Reading a minibinder's interface with a cupin domain

The surface this binder covers is mostly loops, with a few strand residues alongside, and it mixes aromatic, aliphatic and charged side chains. It belongs to a cupin type-1 domain-containing protein from the Leotiomyceta fungi. The binder, 91 residues long, meets it mainly through its second and third helices.

Target sequence, possibly one domain of the protein: MTAIAPPEQYVLPATKYCPNNKMPVLIYRNVLPSPRTEKSAQEWIEKNGWLRAGIVWPAVYRRHFHPNVHECYAILSGSSEVLMGVGKLDEAETPESGASSQLGLLLTLREGDVIVHPAGTGHSNVSDEGRYRYLSFFPEGSPKWISENGDKPLRDNEDMWQLIKNVPMPQDPVTGGEGHLTRAWRAG

Starting binder sequence: SFYEKSPLLSLLPKKEYKKLIAIVAKFFPGRSLDELLGILEAFIGAARSKKKEEGIEQISDHLGMPEKDVREILKLVSAGLAASGVSGPKQ

Structure prediction before any mutation:
Amino acid sequence: MTAIAPPEQYVLPATKYCPNNKMPVLIYRNVLPSPRTEKSAQEWIEKNGWLRAGIVWPAVYRRHFHPNVHECYAILSGSSEVLMGVGKLDEAETPESGASSQLGLLLTLREGDVIVHPAGTGHSNVSDEGRYRYLSFFPEGSPKWISENGDKPLRDNEDMWQLIKNVPMPQDPVTGGEGHLTRAWRAG
Amino acid sequence: SFYEKSPLLSLLPKKEYKKLIAIVAKFFPGRSLDELLGILEAFIGAARSKKKEEGIEQISDHLGMPEKDVREILKLVSAGLAASGVSGPKQ
Repeated sequence: MTAIAPPEQYVLPATKYCPNNKMPVLIYRNVLPSPRTEKSAQEWIEKNGWLRAGIVWPAVYRRHFHPNVHECYAILSGSSEVLMGVGKLDEAETPESGASSQLGLLLTLREGDVIVHPAGTGHSNVSDEGRYRYLSFFPEGSPKWISENGDKPLRDNEDMWQLIKNVPMPQDPVTGGEGHLTRAWRAG
Repeated sequence: SFYEKSPLLSLLPKKEYKKLIAIVAKFFPGRSLDELLGILEAFIGAARSKKKEEGIEQISDHLGMPEKDVREILKLVSAGLAASGVSGPKQ
């Protein structure tokens, strides 16, 4: 069994409109087994206590986050620049204060990658190269997701933080059981 | 090659797929053809799914369109698949 490289980890601070999470976003690079079909990727992730949700997704350009569930993507083809950690209104209301006021994090996802968003993490695609397609998964037993797009200031919504705080620890979708995910998320 | 024809998109005759792309484009102005094809592929997948109601909610949420419009597009996609001899839920 080949050892899985540790995932990249990114902690995204809350913004005015997007809560994000103290637990990091995790990106396992190029970990999906070949061939990267819909069936093989689904089976590979679902063995680890995550269940596929929905269909094969194209790039989703709407900024959004789910405060009550963790979410995992498996990238089947193509590549995309993804913007993480901001809501719909963040840049519209951010004052120009200098070069260090950049919000969010721009990353590239490519075929074979697996990314895990902890509850509350803002995310959206901003490009599509090579027919970007992915599967989405929630941990088994997750409630029906709540969808927010970051169009209301967070200071007025303490209930959202309580939702995020109460989402249970899942298995690691790549290694199963306790793995890089559970170590990273318990440390935060 | 960069773009191999999607197995799902190839289930539709060229006439039907062009018609459906035009319908999808009304809901997503300013999107490139490649983006619209990806969106249509998502609807074909949903039309063939055994979990259509879950797919409707997820498509509505992910694409930012009302569920009634998602249902309308799925109905048209399903009709296009039937016209080409392709049945609904994947076997």

Every structure and outcome here is a computed view of the interface, with nothing measured at the bench. All substitutions are in the binder, and each mutant is built on and compared with the running best, initially the starting sequence.

Q: I only have budget for mutants that improve binding. Does methionine in place of Ala42 qualify?

A: It doesn't; predicted binding is about flat. In helix 2, alanine rests against the target's Pro58, and the longer methionine also reaches Ile55 and Trp57. Meanwhile, binder Arg31 loses its packing and Glu35 its hydrogen bond with target Tyr61, which may offset the added hydrophobic contact. Ala42 stays.

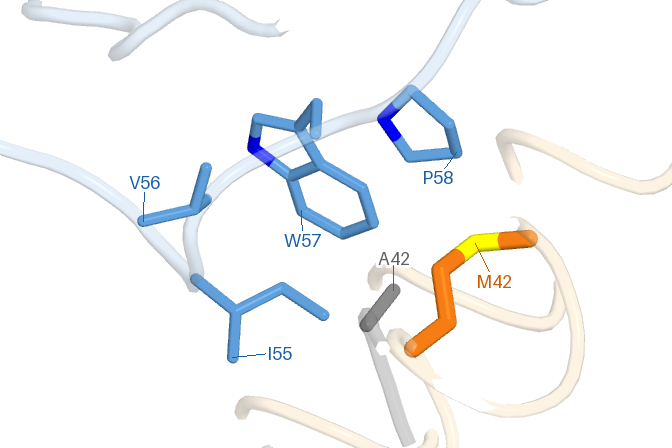
Methionine in place of Ala42 near target Ile55, Trp57 and Pro58, with the old side chain gray, the new one orange and target residues blue. In every panel, a dashed line is a polar contact in that particular model; only those that persist from model to model count as bonds in the text.

Q: Does leucine in place of Asp61 raise, lower or preserve binding?

A: It lowers predicted binding. This helix 3 aspartate forms a salt bridge and a backbone hydrogen bond with target Arg62, plus hydrogen bonds to Trp145 and Ser147. The mutant cannot be placed reliably, but leucine's side chain offers neither charge nor hydrogen bonding, a plausible reason for the drop. Asp61 stays.

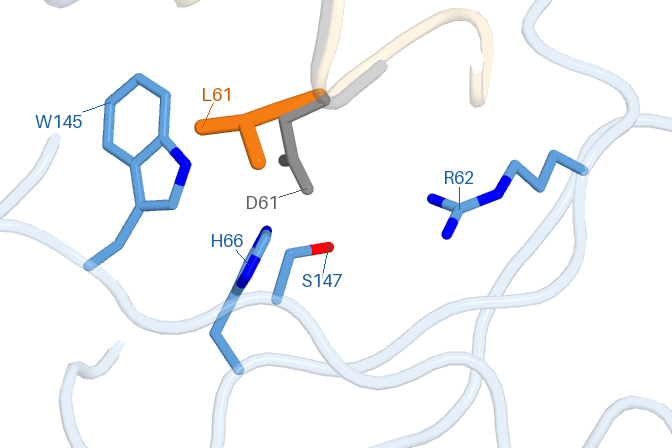
Leucine in place of Asp61, with target Arg62, Trp145 and Ser147.

Q: True or false: phenylalanine in place of Arg31, isoleucine in place of Ala42 and arginine in place of Ile59 would together favor binding.

A: False; they are predicted to disfavor it strongly, and none is kept. The original residues lie against target Tyr61, Pro58, and the Ile55 and Trp57 pair, respectively. How the mutant sits is uncertain. Putting a charge at position 59, where helix 3 meets hydrophobic side chains, could be costly, but the three effects cannot be separated.

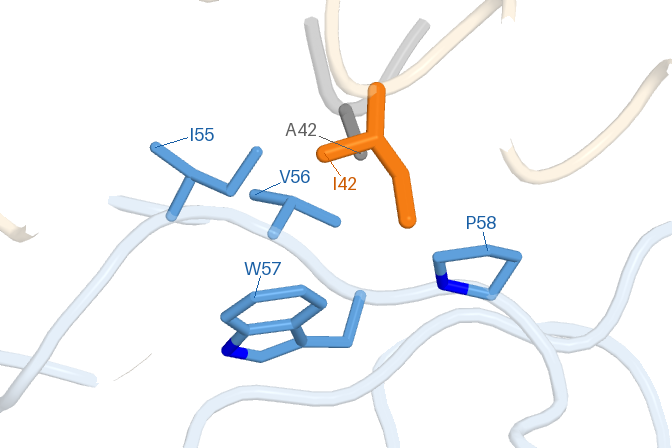
Isoleucine in place of Ala42, beside target Ile55 through Pro58.

Q: Any binding benefit from methionine in place of Phe2, valine in place of Glu35 and arginine in place of Glu54?

A: None. The set is a predicted liability and is dropped. Beforehand, Phe2 has no lasting contact, Glu54 grazes target Ala53 and Gly54, and Glu35 both touches and hydrogen-bonds to target Tyr61. Valine's side chain cannot make that bond, though with no dependable model of the complex, the cause stays open.

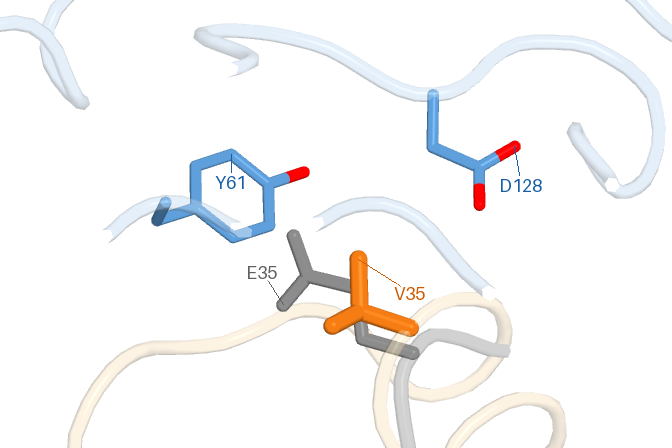
Valine in place of Glu35, with target Tyr61 and Asp128.

Q: On a budget reserved for better binding, does glutamine in place of Gly45 qualify?

A: It qualifies; predicted binding goes up sharply. Glycine in helix 2 only brushes target Ile55, whereas glutamine lies against Ile55 and Val56 and hydrogen-bonds to the Val56 backbone. It seems to fill an empty space while supplying a polar partner for the loop's main chain. This mutant becomes the running best.

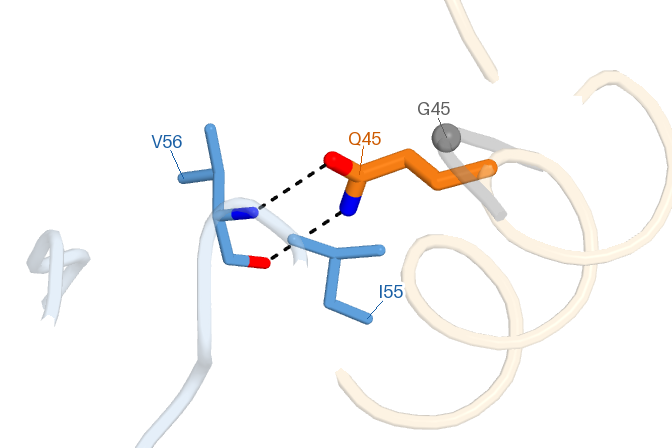
Glutamine in place of Gly45, with target Ile55 and Val56.

Q: Do aspartate in place of Glu41 and lysine in place of Glu57 raise, lower or preserve binding?

A: They lower predicted binding greatly. Glu41 in helix 2 forms salt bridges with target Arg131 and Arg133, and Glu57 in helix 3 with target Lys144. The replacements hardly reach Arg131 and Lys144. Aspartate may be too short, and lysine brings a like charge toward Lys144; either or both could be responsible. Both glutamates stay.

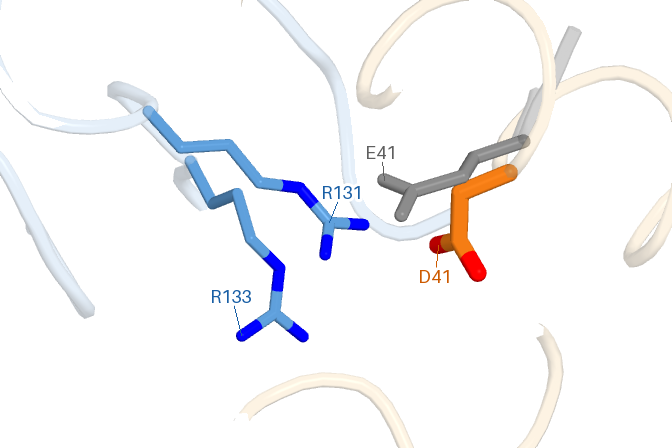
Aspartate in place of Glu41, with target Arg131 and Arg133.

Q: True or false: relative to the running best, leucine in place of Gly38 would favor binding.

A: False; computed binding falls a long way. This helix 2 glycine skims target Pro58 and Arg133. Leucine presses against both and against Arg131, and the binder shifts position. The helix probably lies too close here to accept a bulky side chain, so added contact need not mean a better fit. Gly38 stays.

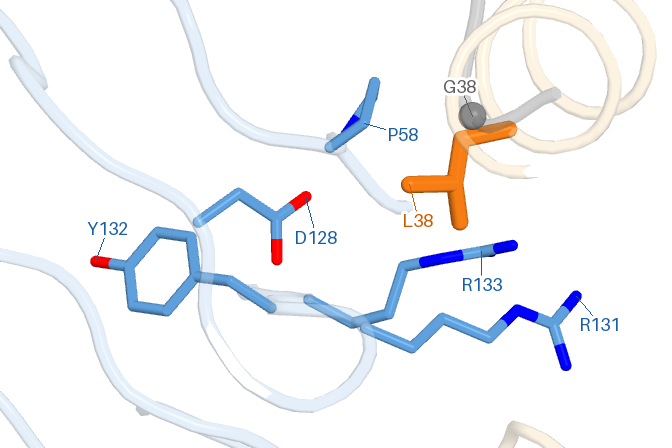
Leucine in place of Gly38, with target Pro58, Arg131 and Arg133.

Q: Any binding benefit from arginine in place of Glu35 and lysine in place of His62?

A: Yes, a large predicted benefit. Arg35 rests on target Tyr61 as glutamate does. In helix 3, Lys62 keeps histidine's packing against target Trp57 and Val60, and adds a salt bridge to Glu71, a hydrogen bond to Tyr73 and a backbone hydrogen bond to the target's Arg62. A long hydrocarbon stem with a charged tip appears to suit this spot, although neither substitution is tested alone.

Elsewhere, binder Phe2 meets target Gly130, binder Tyr3 engages target Asp128 and Arg131, and binder Glu41 loses its bridge to target Arg133. Both substitutions join the running best.

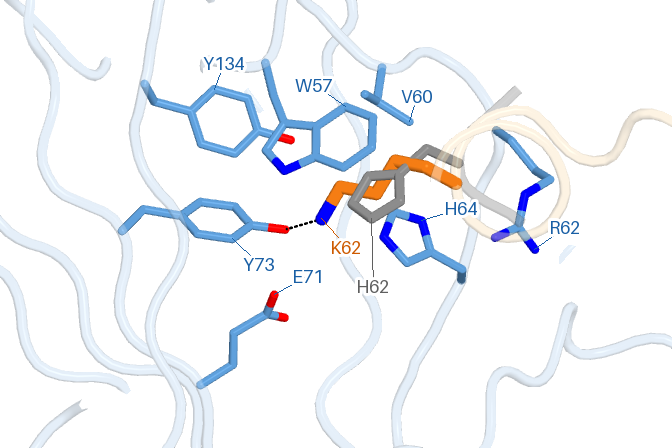
Lysine in place of His62, with target Trp57, Val60, Glu71 and Tyr73.

Q: I can pay only for improved binding. Do aspartate in place of Phe2 and glutamine in place of Lys62 qualify?

A: They don't; modelled binding goes down. Gln62 retains only the contact with target Trp57 and, being neutral, cannot form the Glu71 salt bridge. Asp2 gives up target Gly130 and scarcely meets Arg131, while binder Tyr3 loses its contacts. Binder Asp34 also comes near the like charge of target Asp128. Any of these may contribute, and neither substitution is kept.

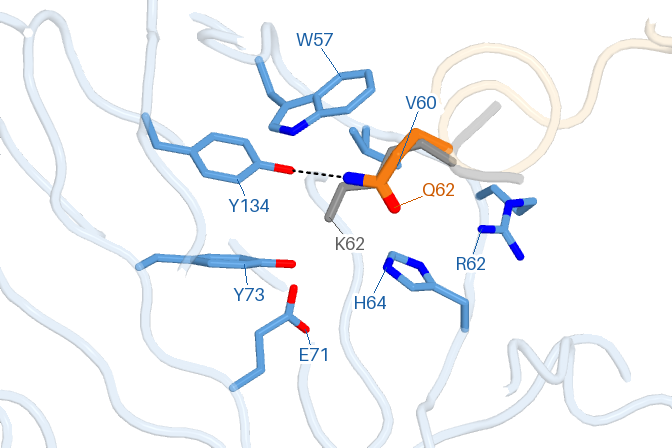
Glutamine in place of Lys62, with target Trp57, Val60, Glu71 and Tyr73.

Q: Does glutamate in place of Tyr3 raise, lower or preserve binding?

A: It lowers predicted binding steeply. The loop tyrosine hydrogen-bonds to target Asp128 and leans on both it and Arg131. Glutamate holds no stable contact, and neighboring Phe2 leaves target Gly130. Loss of the ring and repulsion from Asp128 may outweigh the salt bridges that binder Glu41 and Asp61 regain. Tyr3 stays.

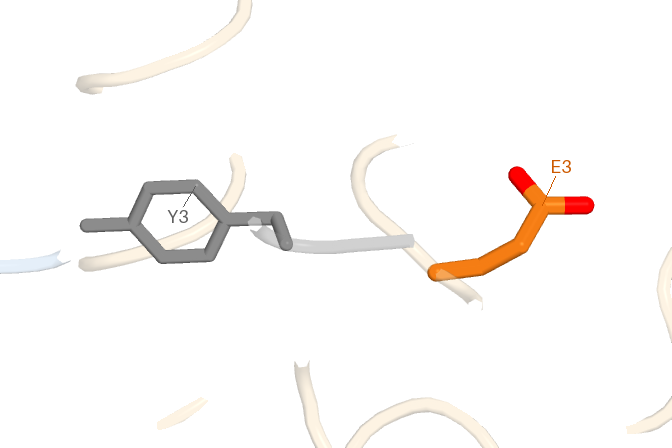
Glutamate in place of Tyr3, with the old binder overlaid on the new pose and no target residue near enough to draw.

Q: True or false: leucine in place of both Arg35 and Asp61 would favor binding.

A: False; the pair is expected to disfavor it and is dropped. Leu35 keeps target Tyr61 and adds Ala59. Leu61 retains the backbone hydrogen bond to target Arg62 and the packing against Trp145, but loses the hydrogen bonds to Trp145 and Ser147. Binder Phe2 and Tyr3 also disengage. Together with the earlier Leu61 mutant, this suggests that position 61 needs its polar side chain.

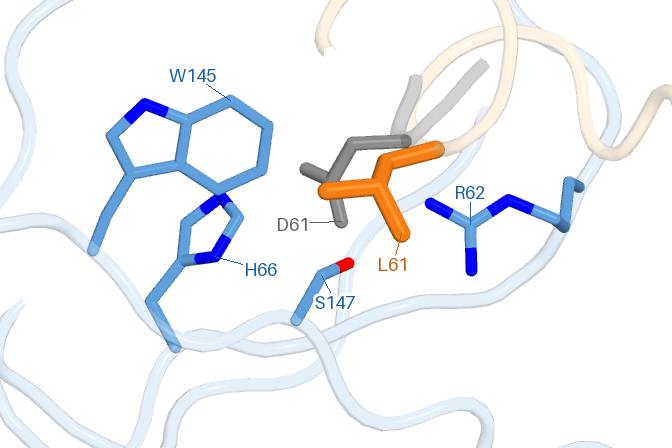
Leucine in place of Asp61, near target Arg62, His66, Trp145 and Ser147.

Q: Any binding benefit from lysine in place of Glu41 and glycine in place of Glu57?

A: None. They are a severe predicted liability and are not kept. The glutamates pair with target Arg131 and Lys144, respectively, and no trustworthy arrangement emerges for the mutant. Lysine would presumably repel the arginine, while glycine removes a charge partner and may loosen helix 3.

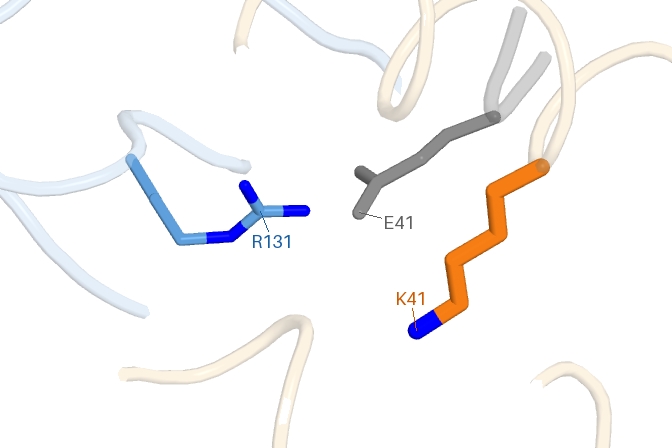
Lysine in place of Glu41, with target Arg131.

Q: With budget only for gains in binding, do glutamine in place of Phe2, glutamate in place of Pro7 and tyrosine in place of Glu57 qualify?

A: They don't; predicted binding drops heavily. Tyr57 trades the salt bridge with target Lys144 for packing against Lys144 and Trp145 and a hydrogen bond to the Trp145 backbone. In the binder's opening loop, position 2 leaves target Gly130, position 7 loses its faint contact with target Arg131, and Tyr3 detaches too. The new contacts apparently cannot repay these losses, and the running best stands.

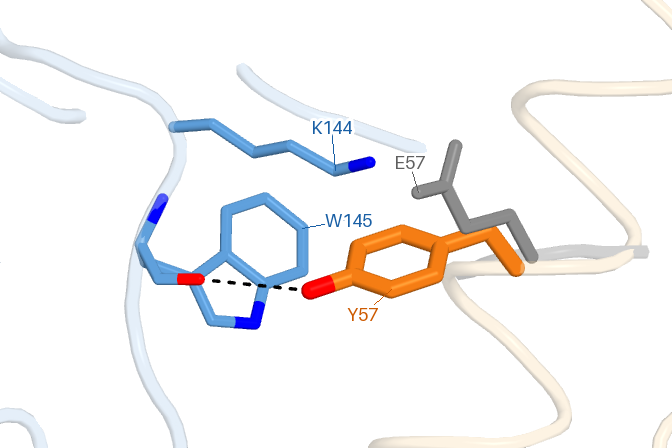
Tyrosine in place of Glu57, with target Lys144 and Trp145.

Q: Does asparagine in place of Arg35 raise, lower or preserve binding?

A: It roughly preserves predicted binding. Arginine lies against target Tyr61, whereas asparagine hydrogen-bonds to target Asp128 and the Ala59 backbone. Binder Arg31 picks up Tyr61, but binder Phe2 and Tyr3 lose their contacts. The exchange looks about even, and Arg35 stays.

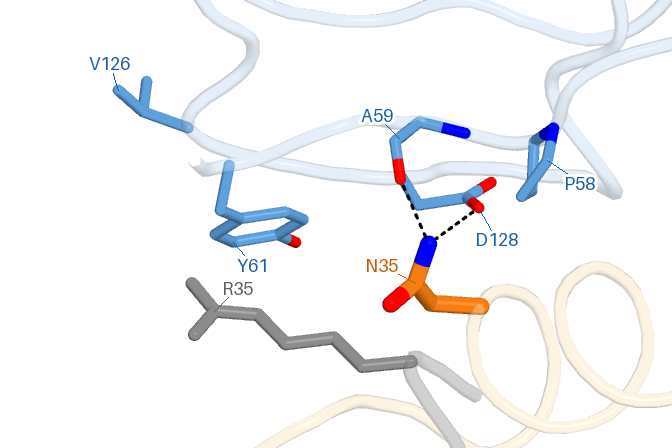
Asparagine in place of Arg35, with target Ala59, Tyr61 and Asp128.

Q: True or false: asparagine in place of Arg35, glutamate in place of Leu37 and phenylalanine in place of Leu63 would together favor binding.

A: True; predicted binding improves. Asn35 again swaps target Tyr61 for Ala59 and Asp128. Leu37 in helix 2 has no regular partner, but Glu37 forms a salt bridge with target Arg131. Leu63 in helix 3 only grazes target Arg62, while Phe63 settles against Trp57, Pro58 and Val60. Since Asn35 alone is neutral, the gain plausibly involves the new charge pair, the aromatic packing or both. All three enter the running best.

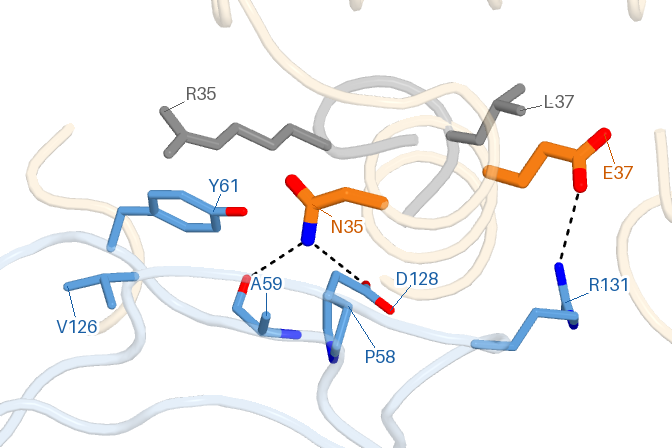
Asparagine in place of Arg35 and glutamate in place of Leu37, with target Ala59, Tyr61, Asp128 and Arg131.

Q: Any binding benefit from isoleucine in place of Arg31 and aspartate in place of Gly64?

A: None. These loop substitutions are a major predicted liability and are dropped. Ile31 loses arginine's contact with target Tyr61, and Asp64 presses against target Arg62, which glycine only skims. Binder Asn35 also loses its hydrogen bond to target Asp128. The lost contacts may matter, as may the backbone freedom that glycine gives a loop.

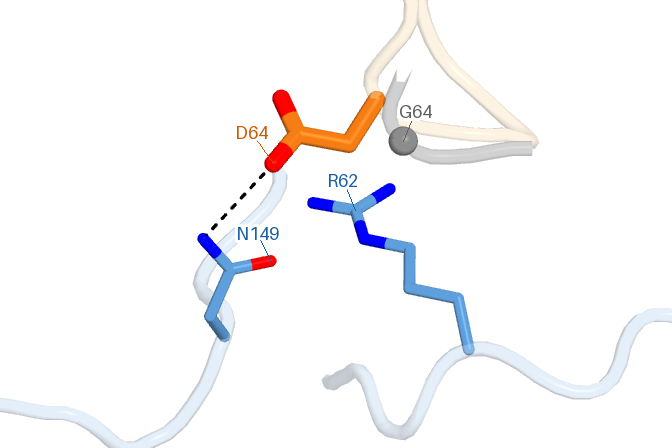
Aspartate in place of Gly64, with target Arg62 and Asn149.

Q: My budget covers only improvements in binding. Does valine in place of Arg31 qualify?

A: It doesn't; predicted binding goes down. Both side chains touch target Tyr61, so the local contact does not explain the result. The cost may be indirect, since binder Asn35 leaves target Asp128 for Tyr61. Arg31 stays.

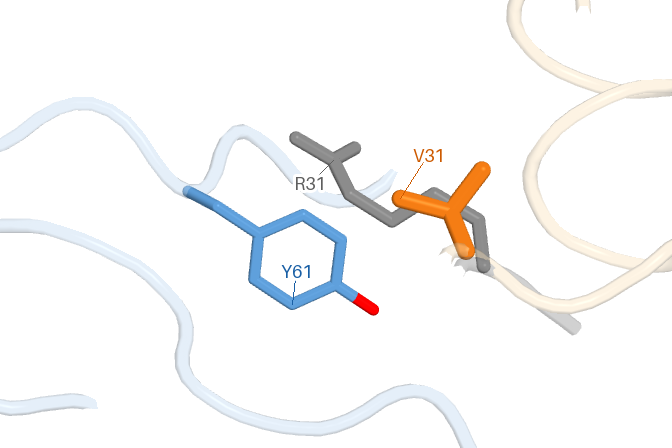
Valine in place of Arg31, with target Tyr61.

The overall best design carries Asn35, Glu37, Gln45, Lys62 and Phe63. It is predicted to bind far better than the start, and its interface is modelled with confidence.

Final binder sequence: SFYEKSPLLSLLPKKEYKKLIAIVAKFFPGRSLDNLEGILEAFIQAARSKKKEEGIEQISDKFGMPEKDVREILKLVSAGLAASGVSGPKQ

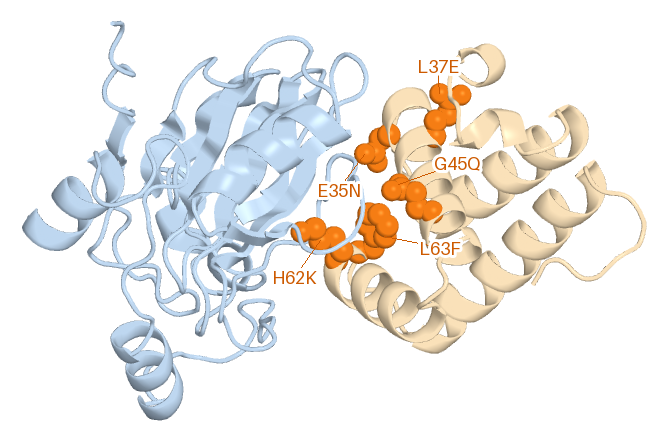
The whole final complex, with the target pale blue, the binder pale orange and side chains that differ from the start as orange spheres.

The predictions favor a binder that covers the target's loop from Ile55 to Val60 with nonpolar surface, supplied here by binder Ile59, Phe63 and the stems of Gln45, Gln58 and Lys62. Polar tips appear to add to this: Gln45, the one gain shown in isolation, bonds to the target's Val56 backbone, and Lys62 reaches target Glu71 and, in the final model, Tyr134.

Around that patch, they favor acidic side chains, with binder Glu37 and Glu41 facing target Arg131, Glu41 also facing Arg133, Glu57 facing Lys144, and Asp61 facing Arg62, Trp145 and Ser147. Binder position 35 accepts arginine or asparagine. They disfavor bulk at Gly38, leucine at Asp61, short branched side chains at Arg31, and glutamate at Tyr3, even though that tyrosine's contacts do not persist in the final model. Every mutant that alters Glu41 or Glu57 also fares much worse, though always alongside other substitutions, so the predictions favor keeping both.